Target, a DUF2845 domain-containing protein from an unclassified Pseudomonas: MKLNIWMIGVALMLAASGNDQASMRCASGLIDEGDTISAVVSRCGQPANRRVSAPAVNADGVQAYKSVTVEDWVYGPANGLYQYLRFIDGKLVSIRSARK

Starting antibody Fv: VH: DVQLQESGPSLVKPSQTLSLTCSVTGDSLTLGLWSWIRKFPGNRLEYMGFVSSSGSTYYNPSLKSRISITRDTSKNQYYLDLNSVTTEDTATYYCANLILGYWGQGTLVTVSA VL: DIVLTQSPATLSVTPGNSVSLSCRASQSVENELHWYQQKSHESPRLLIKYASIRLSGIPSRFSGSGSGTDFTLSINSVETEDFGMYFCQQDFIKPFTFGGGTKLEIK

Predicted structure:
Amino acid sequence: MKLNIWMIGVALMLAASGNDQASMRCASGLIDEGDTISAVVSRCGQPANRRVSAPAVNADGVQAYKSVTVEDWVYGPANGLYQYLRFIDGKLVSIRSARK
Amino acid sequence: DVQLQESGPSLVKPSQTLSLTCSVTGDSLTLGLWSWIRKFPGNRLEYMGFVSSSGSTYYNPSLKSRISITRDTSKNQYYLDLNSVTTEDTATYYCANLILGYWGQGTLVTVSA
Amino acid sequence: DIVLTQSPATLSVTPGNSVSLSCRASQSVENELHWYQQKSHESPRLLIKYASIRLSGIPSRFSGSGSGTDFTLSINSVETEDFGMYFCQQDFIKPFTFGGGTKLEIK
Repeated sequence: MKLNIWMIGVALMLAASGNDQASMRCASGLIDEGDTISAVVSRCGQPANRRVSAPAVNADGVQAYKSVTVEDWVYGPANGLYQYLRFIDGKLVSIRSARK
Repeated sequence: DVQLQESGPSLVKPSQTLSLTCSVTGDSLTLGLWSWIRKFPGNRLEYMGFVSSSGSTYYNPSLKSRISITRDTSKNQYYLDLNSVTTEDTATYYCANLILGYWGQGTLVTVSA
Repeated sequence: DIVLTQSPATLSVTPGNSVSLSCRASQSVENELHWYQQKSHESPRLLIKYASIRLSGIPSRFSGSGSGTDFTLSINSVETEDFGMYFCQQDFIKPFTFGGGTKLEIK
């Protein structure tokens, strides 16, 4: 009875397209928000797609105030599931899964 | 430009809950890791934990079961609750985004009978 | 937990001289070591990230070096505005940790 209510609630939450999540299971373990790029590669391997946005710089070549590298990675598909990771200054800050 | 500001009581009695608010302007809580850090008398810094864009949390194991970090994205605020405080919790408390290098000004909280 | 050991605890220097501050990690943190300055009644100020990358607005007399377990913050020709506390911080492994600090004071 309790498990059925929980499964219905979980299914409704998962029925929303594209969900943020705190962690992701990879072949060699879990990754979590706050993990480094090297930890993610160690556990999940190389992504299928990787986009890197370098920090902005001024005309004098100095890095703009508080500008940092942003990376967007795609894993999958695995059974139709894609996972989208965002790194800010080398740290995993977002994991979003979606089906296409 | 991003600004963080701590608010809350400066004095808390032992065994009570210390509750602080961080107000963030110039950026949205929907991206990044939003942290609490404290500095004890004697200049020791301790990382307490964060709340993420998904609302998930990380807590330093040294504070396990006593700490809660929550957020309200509609107010662009995040919060610290530290339960069952003792005089050893007397410190200056900072809210921060360490990845982006943003820090609040800090607020001294004294735990005293 | 990764312990960061800073030495010396206090460093007395005459302005104009150069100094080096040490931070040693109990295990490798790769290059995930950052340096902060904190003056009295102020918030910590990030000086150097990833061991050696100086942030915008930080004077060129500050530099950082090292990797793995041994890191150094160097201040060439110390100025009076440089006196205060210096902390190293790692974010390689949770919980993130800070060093005990080095106090830079006028001789």

The site spans two stretches of target strand and loop. At one, target E33 hydrogen-bonds with VH S52 and S54 and lies against VH F50. At the other, target I88 and V93 meet aliphatic VH side chains, target D89 forms a salt bridge with VL K49, and target K91 pairs with VL E32 and D91. All structures and binding effects described here are computed predictions, not measurements. Numbering is sequential within each chain, and each variant is compared with the parent sequence, the best design up to that point.

VH I99V gives a poorer predicted binder. In CDR-H3, isoleucine rests against target I88 and K91, and valine keeps the same partners. With one carbon fewer, it probably fills the space between them less completely. Isoleucine stays.

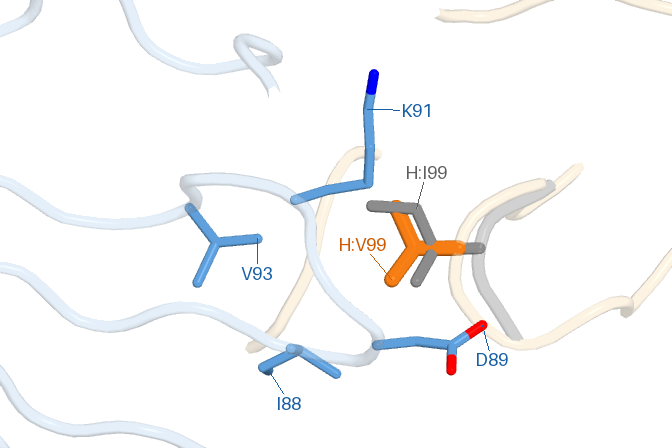
VH I99V is shown near target I88, D89, K91 and V93, with the old side chain gray, the new one orange and target residues blue. Each close-up shows one of several predicted models, with close polar atoms joined by dashes; the discussion ignores those that don't recur across predictions.

With VL K94S, predicted affinity is much lower. The CDR-L3 lysine hydrogen-bonds to the backbone of target E33 and lies against target G34, whereas the variant has no reliably modelled binding position. Serine is short and uncharged, and may be unable to hold this acidic loop.

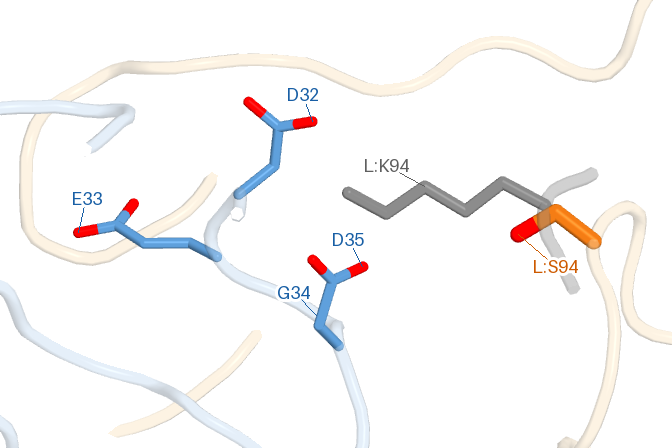
VL K94S is shown beside target D32, E33, G34 and D35.

VL E32D yields a better predicted binder. The CDR-L1 glutamate forms a salt bridge with target K91; the shorter aspartate instead sits against target T36 and hydrogen-bonds to it. The Fv shifts, bringing VH L33 and F50 onto target G34 and VL E30 onto target S38, while VH contacts with target D20, A22 and V68 lapse. The benefit may come from this reseating as much as from the new bond. The variant becomes the parent sequence.

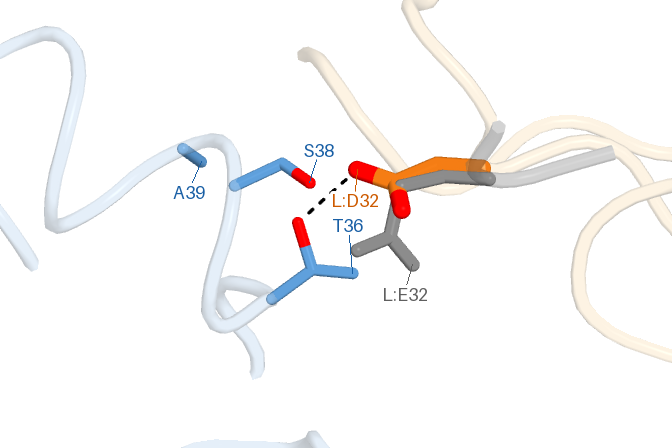
VL E32D appears with target T36, S38 and A39, the old binder superposed on the new pose.

Combining VH I99E, VH L100M and VL K49Y lowers predicted affinity sharply. No dependable complex emerges. In the parent sequence, VH I99 contacts target I88 and K91, VL K49 pairs with target D89, and VH L100 has no stable partner. Placing a charge against a hydrophobic residue and removing a salt bridge could each be costly, but their effects cannot be separated.

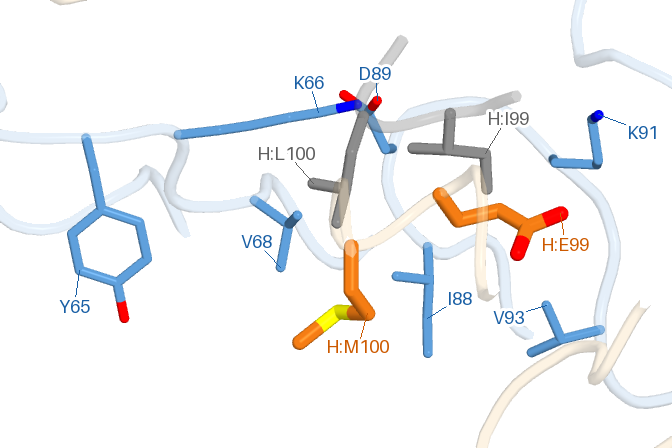
VH I99E and L100M are drawn with target residues including K66, V68, I88 and K91.

Predicted affinity is higher with VH L100W, VL F92Y and VL F96Y together. The tryptophan reaches target K66, where leucine makes no consistent contact. VL Y92 keeps the ring against target S38 and A39, and VL Y96 turns a glancing contact with target G34 into a hydrogen bond to its backbone. VH D27 also gains a salt bridge to target K66, while VL K94 loses one to target D32. Added aromatic surface and a new donor plausibly help, though no single change can be credited. All three are carried forward.

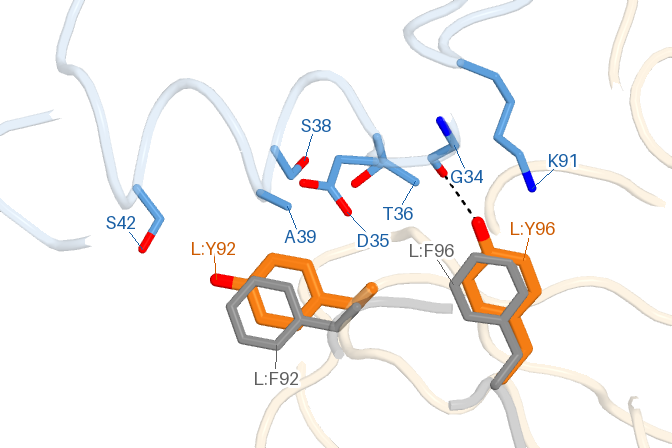
VL F92Y and F96Y are shown with target residues including G34, T36, S38 and A39.

VL Y92D makes a far poorer predicted binder. The tyrosine covers S38 and A39 on the target helix, but aspartate only grazes target T36, and the bond between VL D32 and that threonine disappears. A small charged group seems a poor replacement for a broad ring on this surface.

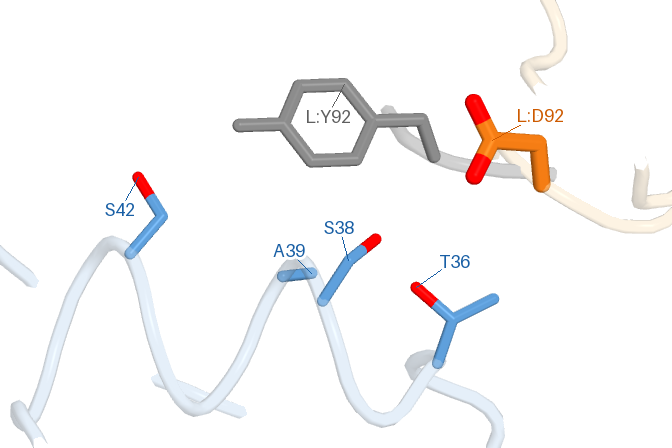
VL Y92D is shown facing target T36, S38, A39 and S42.

VH L98R raises predicted affinity. Leucine scarcely reaches target K91, whereas arginine lies against it and hydrogen-bonds to the backbone of target G34. Its length probably lets it both pack and donate to a carbonyl. Hydrogen bonds also form from VH S56 to target E33 and from VL Y50 to target K91. VL K94 trades its bond to the target E33 backbone for a salt bridge with target D32, and VL D91 loses its salt bridge to target K91. Arginine enters the parent sequence.

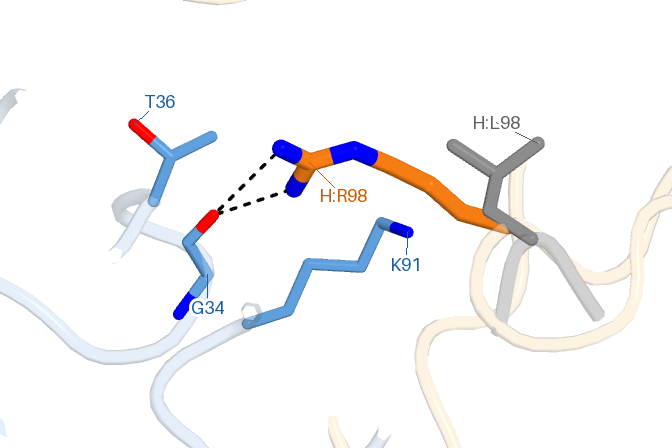
VH L98R is drawn among target G34, T36 and K91.

VH L31G, VH F50L and VL N31D together leave predicted affinity about the same. Glycine gives up most of the contact with target I88, leucine loses the ring's contact with target G34, and aspartate drops a marginal one with target S38. VH S52 gains packing against target E33. The lost contacts appear either minor or compensated, and the parent sequence is retained.

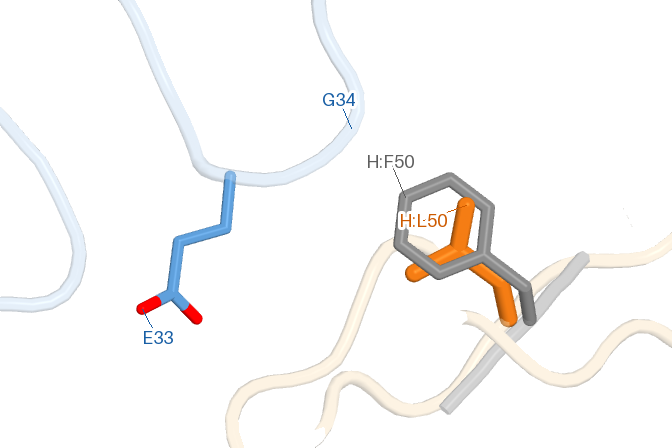
VH F50L is shown next to target E33 and G34.

The variant with VH L31M, VH F50S and VL D32S is a much poorer predicted binder. Methionine only brushes target I88 and VH S50 leaves target G34, while VL S32 preserves the hydrogen bond to target T36. Similar VH contacts are lost without penalty in the preceding variant, so the contacts do not readily explain this drop or identify the change responsible.

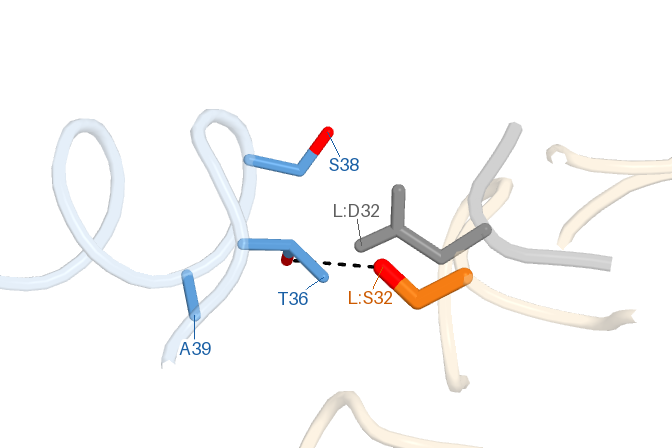
VL D32S appears alongside target T36, S38 and A39.

For VL I93T, predicted affinity is far lower. Neither residue touches the target consistently, so the effect is presumably indirect, perhaps through the shape of CDR-L3. Despite new contacts elsewhere, VH L33 and R98 lose their hold on target G34, and VL Y50 no longer hydrogen-bonds to target K91.

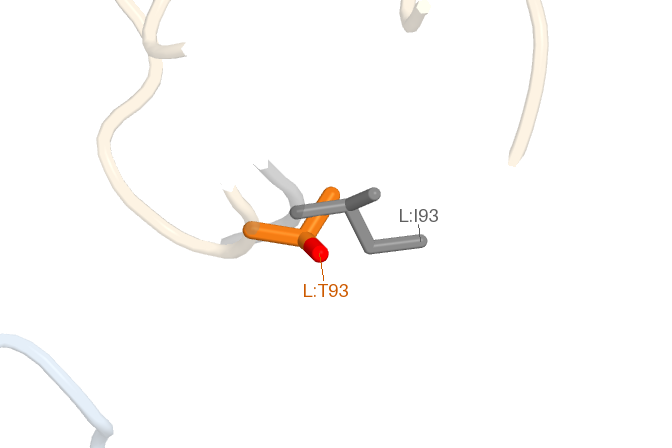
VL I93T is shown with the old binder superposed on the new pose and no target residue near enough to draw.

VH F50L alone is neither a better nor a poorer predicted binder. Contact with target G34 is again lost, and VH S52 again settles against target E33. The aromatic ring thus appears dispensable when leucine replaces it, although the parent sequence keeps phenylalanine.

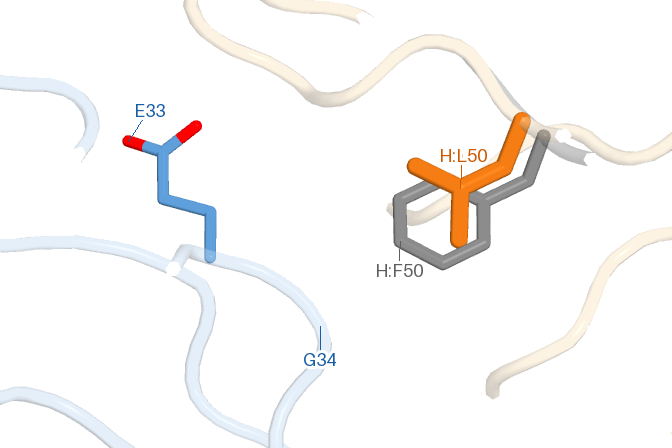
VH F50L is drawn with target E33 and G34.

VL E30F lowers predicted affinity. Both side chains lie against target S38, so the ring finds no new partner. Other contacts appear, including a restored salt bridge from VL D91 to target K91, but the hydrogen bonds from VH S56, VH R98 and VL Y50 to target E33, G34 and K91, respectively, are lost. That exchange may account for the decline.

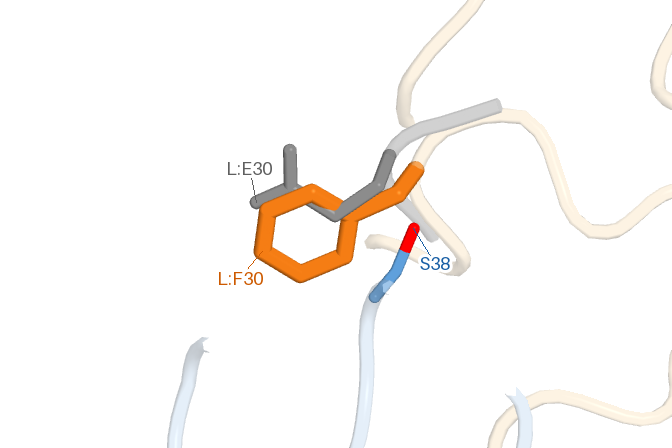
VL E30F is shown beside target S38.

Together, VH S52E, VH R98G and VL D91S produce a far poorer predicted binder. The Fv cannot be placed on the target with confidence. Glutamate replaces a serine that hydrogen-bonds to target E33, inviting repulsion, and glycine removes the side chain that reaches target G34 and K91. VL D91 has only faint contacts in the parent sequence, but the share of each change is unresolved.

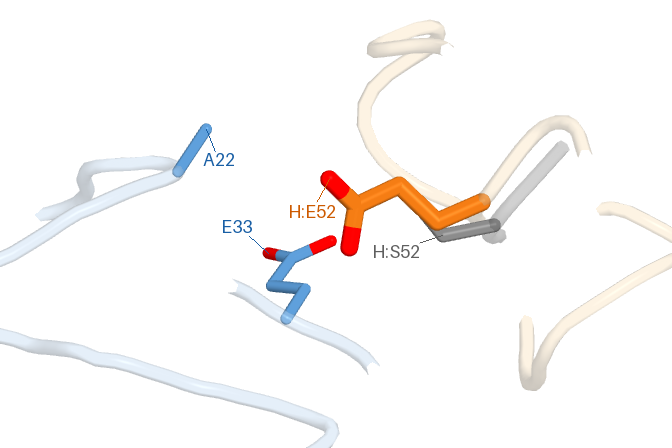
VH S52E appears near target A22 and E33, the variant superposed on the earlier pose.

Predicted affinity falls steeply with VH D27I. The CDR-H1 aspartate forms a salt bridge with target K66, whereas isoleucine has no lasting contact. The Fv shifts, and VH L33 and F50 move off target G34, suggesting that the charge pair helps orient the whole binder.

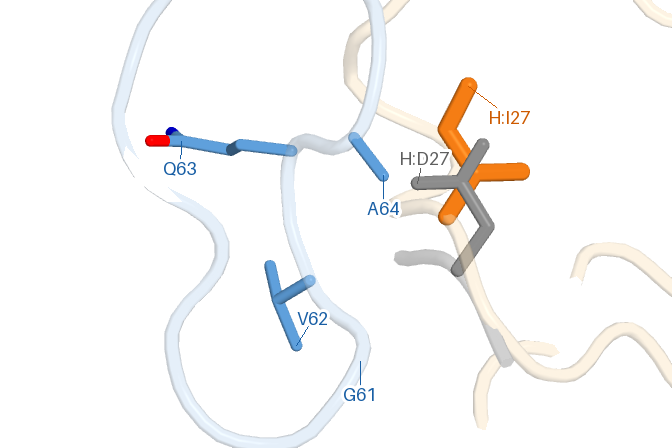
VH D27I is drawn with target G61, V62, Q63 and A64, the old binder superposed on the new pose.

With VH L33I, VL D32T and VL Y92G, the Fv is a much poorer predicted binder. The VH side chain moves from target G34 and K91 to target V93. Threonine fails to keep the hydrogen bond to target T36, and glycine uncovers target S38 and A39. The pose shifts, breaking the links from VH D27 to target K66 and VH R98 to target G34. Any of the three changes could contribute.

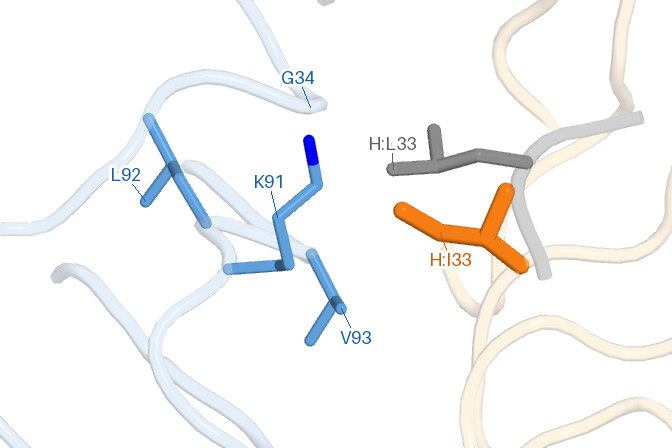
VH L33I is shown with target G34, K91, L92 and V93.

VL D91E gives much lower predicted affinity. Aspartate only skims target T36 and K91, while the longer glutamate packs against that lysine. VH R98 exchanges its bond to the target G34 backbone for a salt bridge with target D89, and VL Y50 loses its bond to target K91. The extra methylene may crowd an already well-filled region.

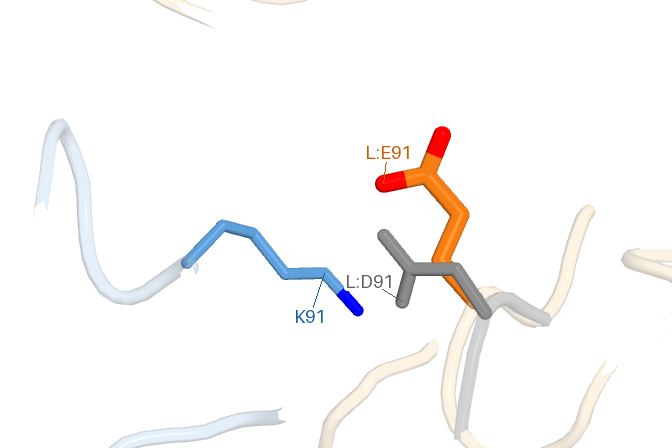
VL D91E appears beside target K91, the old binder superposed on the new pose.

The best design overall carries VH L98R and L100W with VL E32D, F92Y and F96Y. It is a far better predicted binder than the starting Fv, and its interface is modelled with confidence.

Final sequence: VH: DVQLQESGPSLVKPSQTLSLTCSVTGDSLTLGLWSWIRKFPGNRLEYMGFVSSSGSTYYNPSLKSRISITRDTSKNQYYLDLNSVTTEDTATYYCANRIWGYWGQGTLVTVSA VL: DIVLTQSPATLSVTPGNSVSLSCRASQSVENDLHWYQQKSHESPRLLIKYASIRLSGIPSRFSGSGSGTDFTLSINSVETEDFGMYFCQQDYIKPYTFGGGTKLEIK

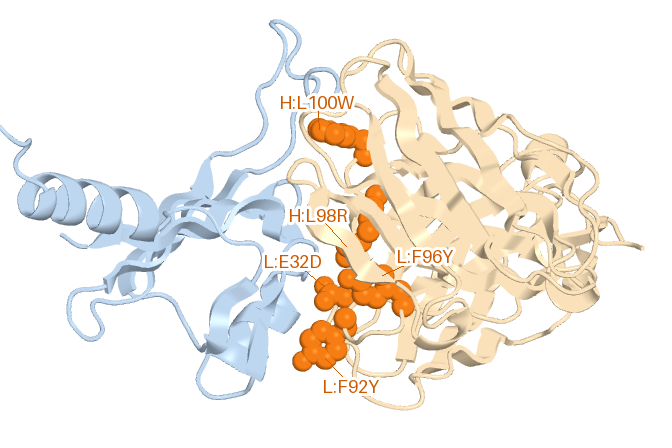
The final complex is shown with the target pale blue, the binder pale orange and side chains that differ from the start as orange spheres.

The predictions favor a binder that meets the target segment from D32 to T36 with well-placed polar groups: serines at VH 52, 54 and 56 for target E33, arginine at VH 98 for the G34 backbone, aspartate at VL 32 for target T36, and lysine at VL 94 for target D32 and D35. Complementary charges add to these, with VH D27 facing target K66 and VL K49 facing target D89, and VL Y50 hydrogen-bonds to target D89 and K91. For packing, the predictions favor isoleucine at VH 99 against target I88 and an aromatic ring at VL 92 against the helix. VH W100 and VL Y96 are supported only as part of a combination, and VH 50 accepts leucine as well as phenylalanine.

The predictions argue against shortening VH I99 or VL K94, putting an acid at VL 92, lengthening VL D91, or replacing VH D27 or VL E30 with a hydrophobic residue. Even VL I93, which has no stable target contact, is best kept. Several poorer predicted binders gain contacts while losing the bond from VH R98 to target G34, so a new contact should be weighed against what it displaces.